Side-chain changes in a minibinder against ribosome hibernation promoting factor

The target was ribosome hibernation promoting factor from Gammaproteobacteria.

Target sequence: MQLNVSGHHVEVTESMRDYVGAKVDKIARHFDIVSDVQCILTVEKLRHKAEATAKVNGGTIHCEHTEEDMYAAIDGLVDKLERRVRKYKEKQVDHHARDNQKTRFA

Starting binder sequence: SFEEVARRIREEALRRLRRIGRPSKSDLDEILREAFRALRAAAERALREAGEEEIEEILRYYANGSFMISKRLRDYLERARQ

Backbone model:
Amino acid sequence: MQLNVSGHHVEVTESMRDYVGAKVDKIARHFDIVSDVQCILTVEKLRHKAEATAKVNGGTIHCEHTEEDMYAAIDGLVDKLERRVRKYKEKQVDHHARDNQKTRFA
Amino acid sequence: SFEEVARRIREEALRRLRRIGRPSKSDLDEILREAFRALRAAAERALREAGEEEIEEILRYYANGSFMISKRLRDYLERARQ
Repeated sequence: MQLNVSGHHVEVTESMRDYVGAKVDKIARHFDIVSDVQCILTVEKLRHKAEATAKVNGGTIHCEHTEEDMYAAIDGLVDKLERRVRKYKEKQVDHHARDNQKTRFA
Repeated sequence: SFEEVARRIREEALRRLRRIGRPSKSDLDEILREAFRALRAAAERALREAGEEEIEEILRYYANGSFMISKRLRDYLERARQ
């Protein structure tokens, strides 16, 4: 899995990159369908936004979250991303389970 | 400098949290709210006085400051409640 973290009016510090990296790496290891994640950290009108685009098997997932501080923005973004990836994987597992059930009725 | 102001806000917020014998999540939330209010007010003041070349620097330290305040205090609370 490859991760890129960039900033708009934000210098992405080592501490920020490490925090995002640890959280996203956990998702990618738990859900093996994630290949590339692009994360963008932004300050706009003194609000903090974190957004991510994740490449998954057969598609992409885009999430964003805005908060009064960058830590909360990142935390909320990662929670949303995990939920979206889990839902996507559950759909793929359901398809495989249905395909494999054919042998039980042959 | 704005960076120094942000650091002082973080240090004061942490001192306030450390003075609480059994800090709660509500204590953390109140201290963070006040710290972010102070940080935002300082950023607004700095931006009003800034030339174009200073704006980017202020925004960078504002974003980093908000992250570090939250991270440091949340890490402290997590350890104190274990």

Every structure and binding effect described here was predicted by computation, not measured.

The first mutant changed L to T at position 59, A to Q at position 63 and F to L at position 67. With these included, the binder was predicted to fall far short of the starting design. All three sat on the binder's third helix, where L59 had rested against target H9, A63 against target V10, and F67 among target S15, M16, Y19, M70, Y71 and I74. The mutant could not be placed reliably on the target, so its contacts were unknown and no single change could be blamed. The starting design remained the running best.

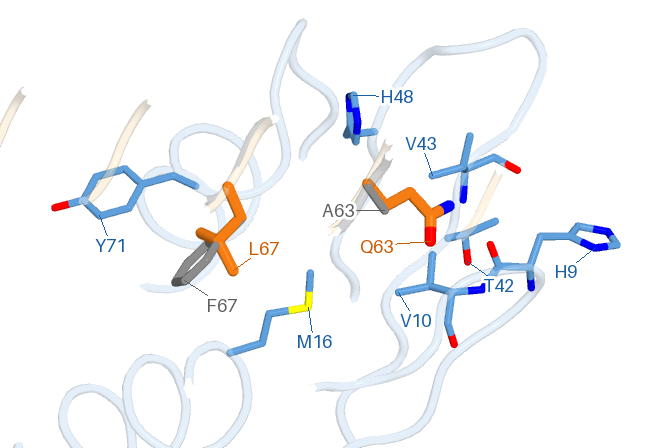
F to L at position 67 and A to Q at position 63 are overlaid on the earlier pose, with old side chains gray, new ones orange, and target residues including V10, M16 and Y71 blue. The close-ups each come from a single predicted structure, whose polar contacts are dashed; the description keeps to bonds found in a majority of the models.

The mutant with Y to A at position 62, N to M at position 64 and F to Y at position 67 was predicted to bind far worse. Binder Y62 had lain against target V43, L46 and H48 and hydrogen bonded to the L46 backbone, while binder N64 had touched target T13. No dependable complex emerged. Losing the ring at 62 and adding a hydroxyl to the largely oily surroundings of 67 were both plausible costs, but they were not tested apart.

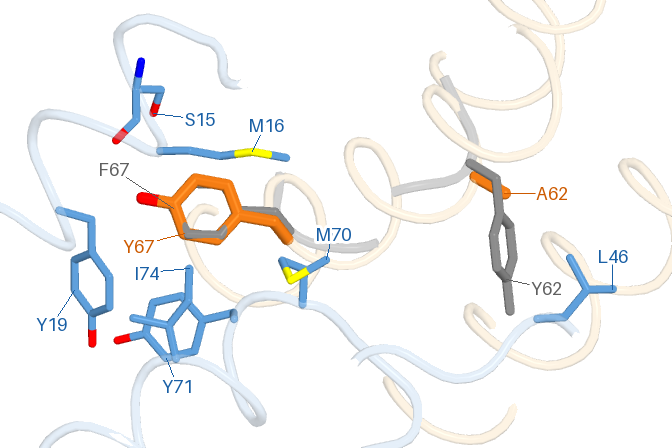
F to Y at position 67 and Y to A at position 62 are overlaid on the earlier pose, near target Y19, L46, M70 and Y71.

What F to E at position 36, E to I at position 44 and R to Y at position 60 produced was much weaker predicted binding. On the binder's second helix, F36 had touched target D69 and E44 had touched target L46. On the third, R60 had met target V10 and formed a salt bridge with target E11. The mutant's placement was uncertain, though adding a negative charge beside one acidic residue and removing a positive charge beside another may have hurt.

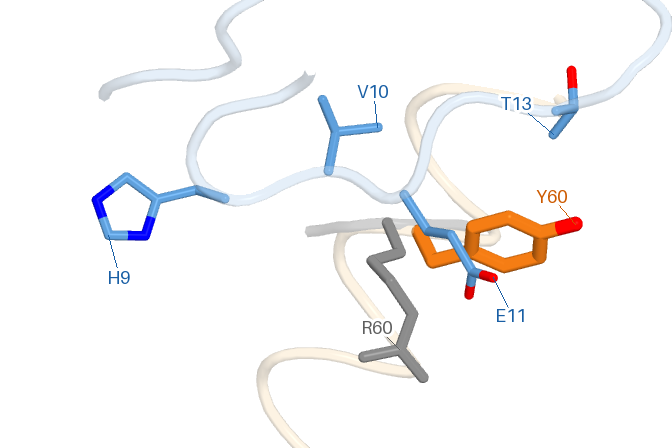
R to Y at position 60 is shown with target H9, V10, E11 and T13.

Binding was next evaluated for R to K at position 60, which was predicted to help. The lysine still lay against target E11, but the arginine's salt bridge and its contact with target V10 were absent from this model. Lysine keeps a positive charge near the glutamate with a smaller end group, yet the contacts did not explain the gain. This mutant became the running best, and K60 was carried forward.

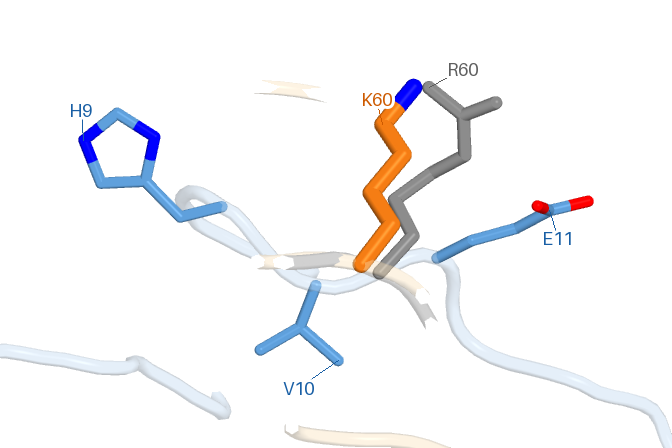
R to K at position 60 is shown with target H9, V10 and E11.

With F to I at position 67 included, the binder was expected to underperform the running best by a wide margin. The phenylalanine had nestled among target M16, Y19, M70, Y71 and their neighbors, whereas the isoleucine mutant had no convincing bound arrangement. Because this change came alone, it suggested that being hydrophobic was not enough here. A shorter, branched side chain probably could not fill the space of a flat aromatic ring.

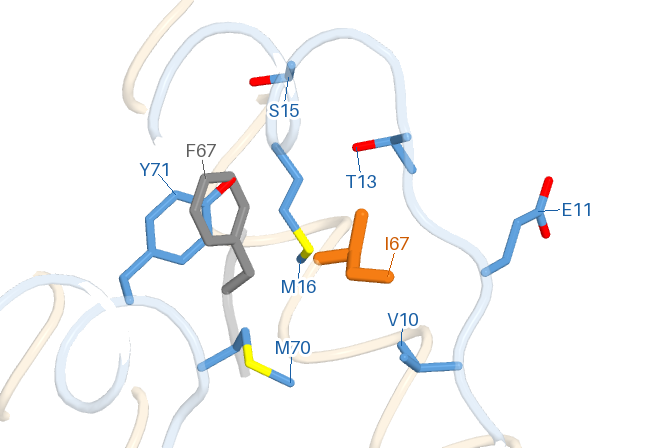
F to I at position 67 is shown with target S15, M16, M70 and Y71.

The mutant with A to S at position 63 bound the target worse in the prediction. Both alanine and serine touched target V10, so the contact survived while its chemistry changed. A hydroxyl gives up favorable interactions with water when buried, and a valine side chain offers no hydrogen bond in return, which may have accounted for the loss. Alanine stayed.

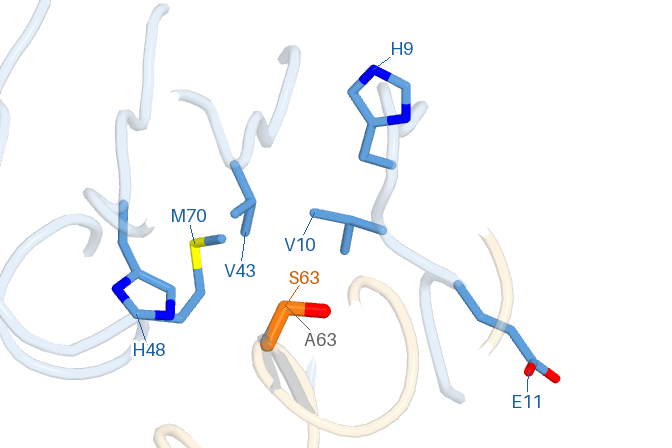
A to S at position 63 is shown with target V10, V43, H48 and M70.

What came of R to L at position 40, L to K at position 47 and S to G at position 70 was far weaker computed binding. In the running best, binder R40 and L47 had both leaned on target L46, and binder S70 on target Y71. The mutant gave no trustworthy pose. A charge beside the target's leucine could have been unfavorable, and glycine tends to loosen a helix, but the effects could not be separated.

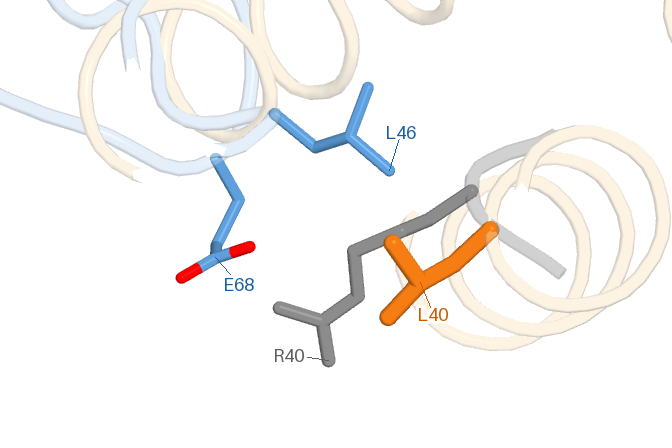
R to L at position 40 is overlaid on the earlier pose, beside target L46 and E68.

Binding was evaluated for A to H at position 63, S to K at position 66 and M to L at position 68, which together were predicted to hurt it badly. Binder S66 had hydrogen bonded to target H48 and the backbone of target M70, and had touched target D69. Binder A63 had sat against target V10, while binder M68 only grazed target S15. The new contacts could not be established. One reading was that histidine and lysine were too large for a closely fitting stretch of helix.

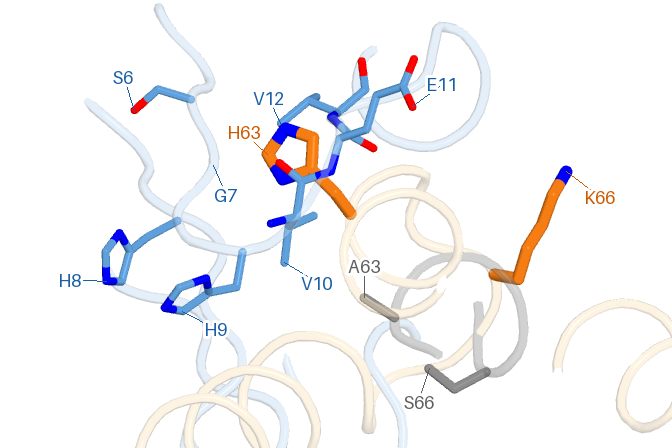
A to H at position 63 and S to K at position 66 are overlaid on the earlier pose, with target H8, H9, V10 and E11.

When it carried A to L at position 43, A to L at position 63 and R to Y at position 74, the binder was predicted to trail far behind the running best. The original residues had touched target L46, V10 and Y71, respectively, and the mutant found no clear position on the target. Swapping interface alanines for leucines can add buried surface if there is room, but here it may have held the proteins apart. The change at 74 could also have contributed.

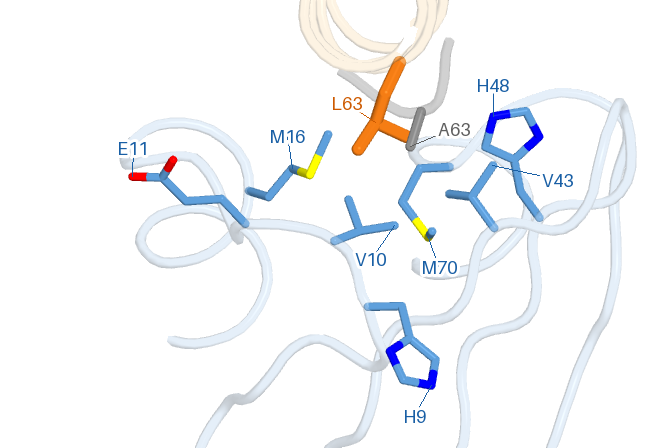
A to L at position 63 is shown with target V10, M16, V43 and H48.

The mutant with F to I at position 36, S to A at position 70 and K to L at position 71 was predicted to bind better. Binder I36 kept the contact with target D69 and also reached target E68. Binder A70 and L71 lay against target Y71, as their predecessors had. Elsewhere, binder S66 no longer pressed against target H48, though their hydrogen bond remained. Less polar, helix-friendly side chains may have suited the tyrosine ring, but no change could be credited alone. All three joined K60 in the new running best.

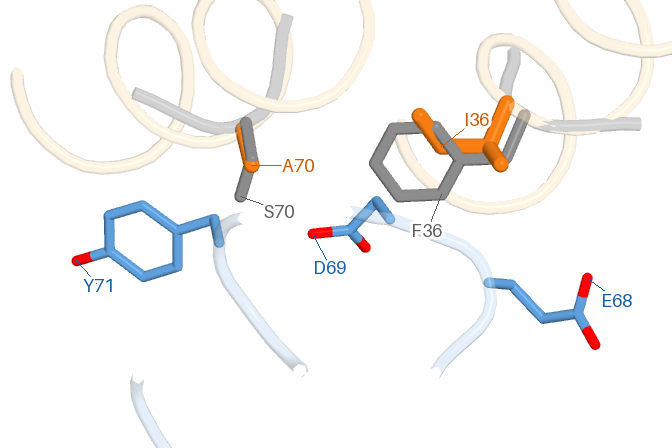
F to I at position 36 and S to A at position 70 are shown with target E68, D69 and Y71.

What S to A at position 66 produced was weaker predicted binding. Alanine still touched target D69, but without a hydroxyl it lost the hydrogen bonds to target H48 and the M70 backbone. Binder Y62 picked up a hydrogen bond to H48, while binder L47 and N64 lost touch with target L46 and M16, respectively. Serine seemed useful here, unlike at position 63, because its hydroxyl had partners, and it was kept.

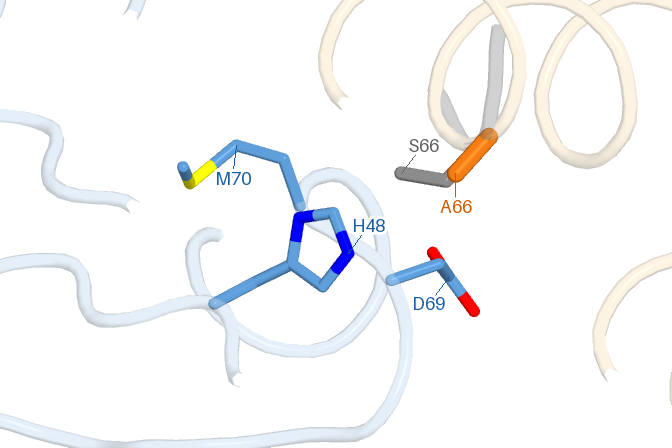
S to A at position 66 is shown with target H48, D69 and M70.

Binding was evaluated for I to W at position 36, which hurt it greatly in the prediction. Tryptophan stayed against target D69 but lost target E68, and binder L71 came away from target Y71. The bulky ring may have shifted how the binder sat, spreading the cost beyond the changed position.

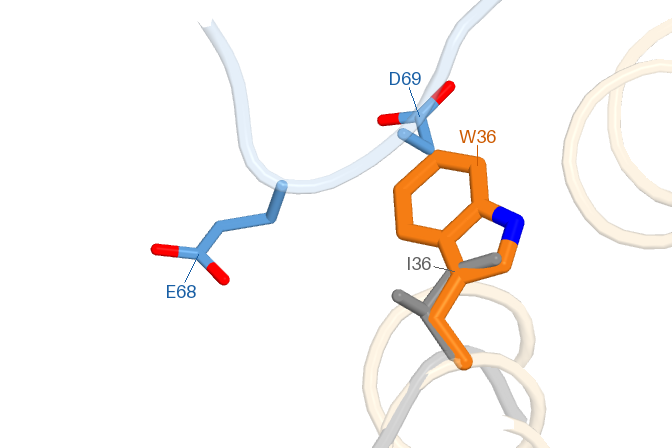
I to W at position 36 is shown with target E68 and D69.

With L to I at position 71 in place, the binder was expected to underperform the running best. Either side chain touched target Y71, so the contacts did not account for the difference. Isoleucine branches closer to the backbone and favors helices somewhat less than leucine, which might have made it the poorer fit.

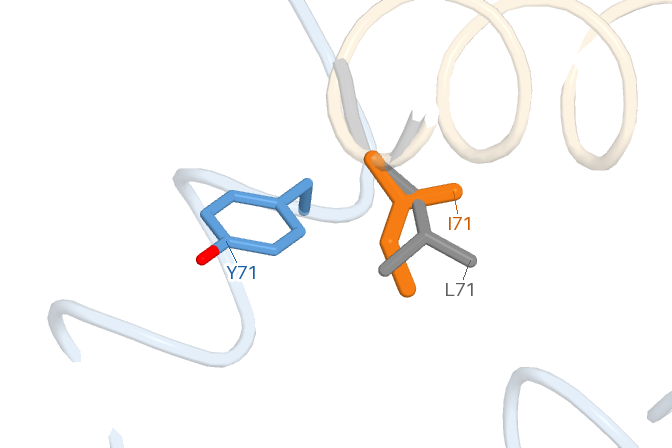
L to I at binder position 71 is shown with target Y71.

The mutant with R to L at position 74 was computed to bind far worse. Leucine still met target Y71, and binder L32 now did too. Binder R40 and Y62 gained hydrogen bonds to the backbones of target L46 and E68, respectively. However, binder I36 lost target E68, and target H9 lost both its hydrogen bond with binder E56 and its contact with binder L59. This suggested that the binder had tilted away from H9, at a cost the new contacts did not repay.

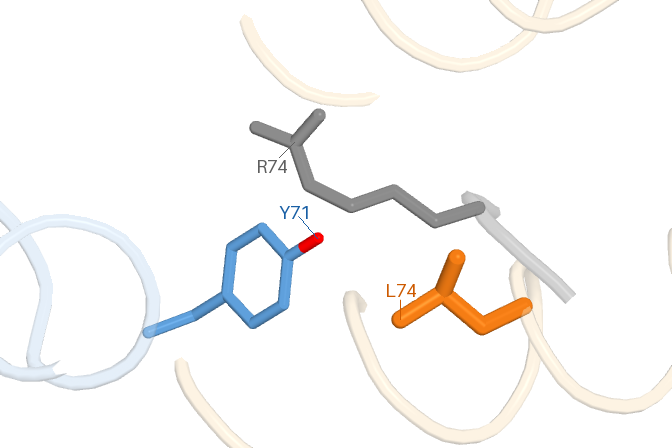
R to L at position 74 is shown with target Y71.

What A to L at position 63 produced on its own was much weaker modelled binding. Alanine had fitted against target V10, while leucine left the binder without a reliable docking position. This change had earlier come with others, and now proved enough by itself for a large predicted loss. Taken with the serine result, it pointed to a site suited to a side chain both small and nonpolar.

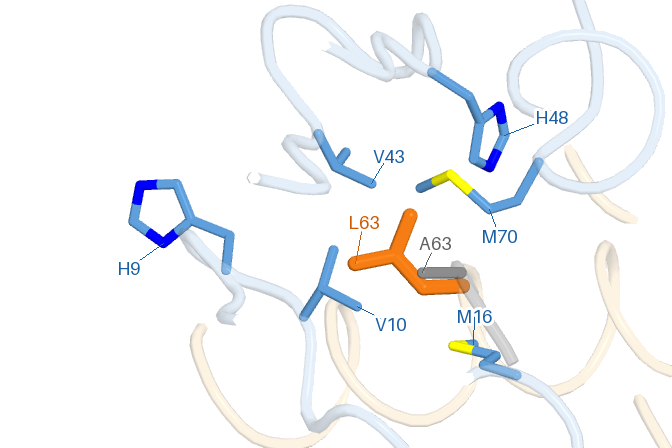
A to L at position 63 is overlaid on the earlier pose, among target V10, M16, V43, H48 and M70.

Binding was evaluated for A to M at position 63, N to D at position 64 and S to M at position 66, which were predicted to weaken it severely. Binder A63 had touched target V10, binder N64 had touched target M16, and binder S66 had supplied its hydrogen bonds to target H48 and M70. No credible complex showed what replaced them. Crowding at 63 and a missing hydroxyl at 66 would fit the single changes at those sites, while the aspartate's role remained unknown.

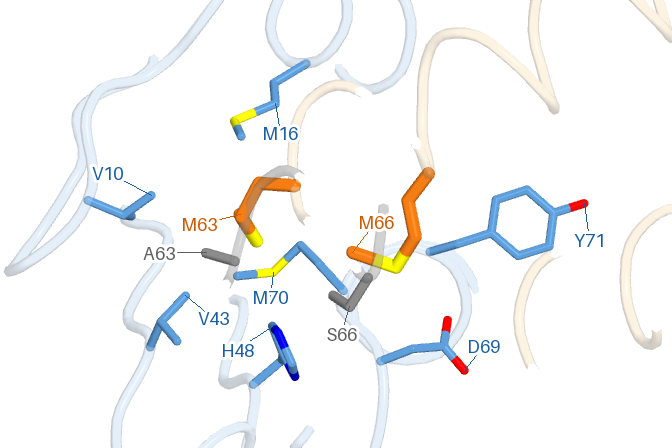
A to M at position 63 and S to M at position 66 are shown with target V10, H48, D69 and M70.

The best design overall combined F to I at position 36, R to K at position 60, S to A at position 70 and K to L at position 71. It was predicted to bind far better than the start, and its interface was modelled with confidence.

Final binder sequence: SFEEVARRIREEALRRLRRIGRPSKSDLDEILREAIRALRAAAERALREAGEEEIEEILKYYANGSFMIALRLRDYLERARQ

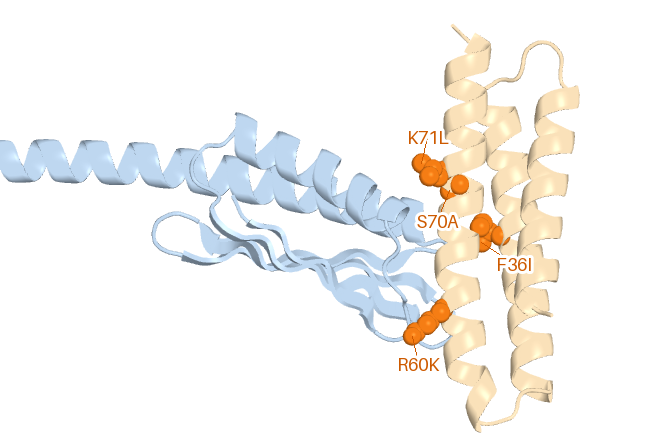
The whole final complex is shown with the target pale blue, the binder pale orange and the side chains that differ from the start as orange spheres.

Against this target, the predictions favored a closely fitting helix with large and small side chains in particular places. They favored phenylalanine at binder position 67 for the patch around target M16, Y19, M70, Y71 and I74, alanine at 63 against target V10, and serine at 66 to hydrogen bond with target H48 and the M70 backbone. Binder Y62 covered target V43, L46 and H48, although it was never changed alone. Binder E56 and L59 held target H9, and the second helix supported target L46.

Around that core, the predictions preferred lysine to arginine at binder position 60 near target E11, leucine to isoleucine at 71, and arginine to leucine at 74, the last two facing target Y71. Binder I36 and A70 were favored over the starting residues only as part of a group. The changes to avoid, by the same predictions, were bulk or polarity at 63, loss of the hydroxyl at 66, a branched aliphatic side chain in place of the ring at 67, and tryptophan at 36.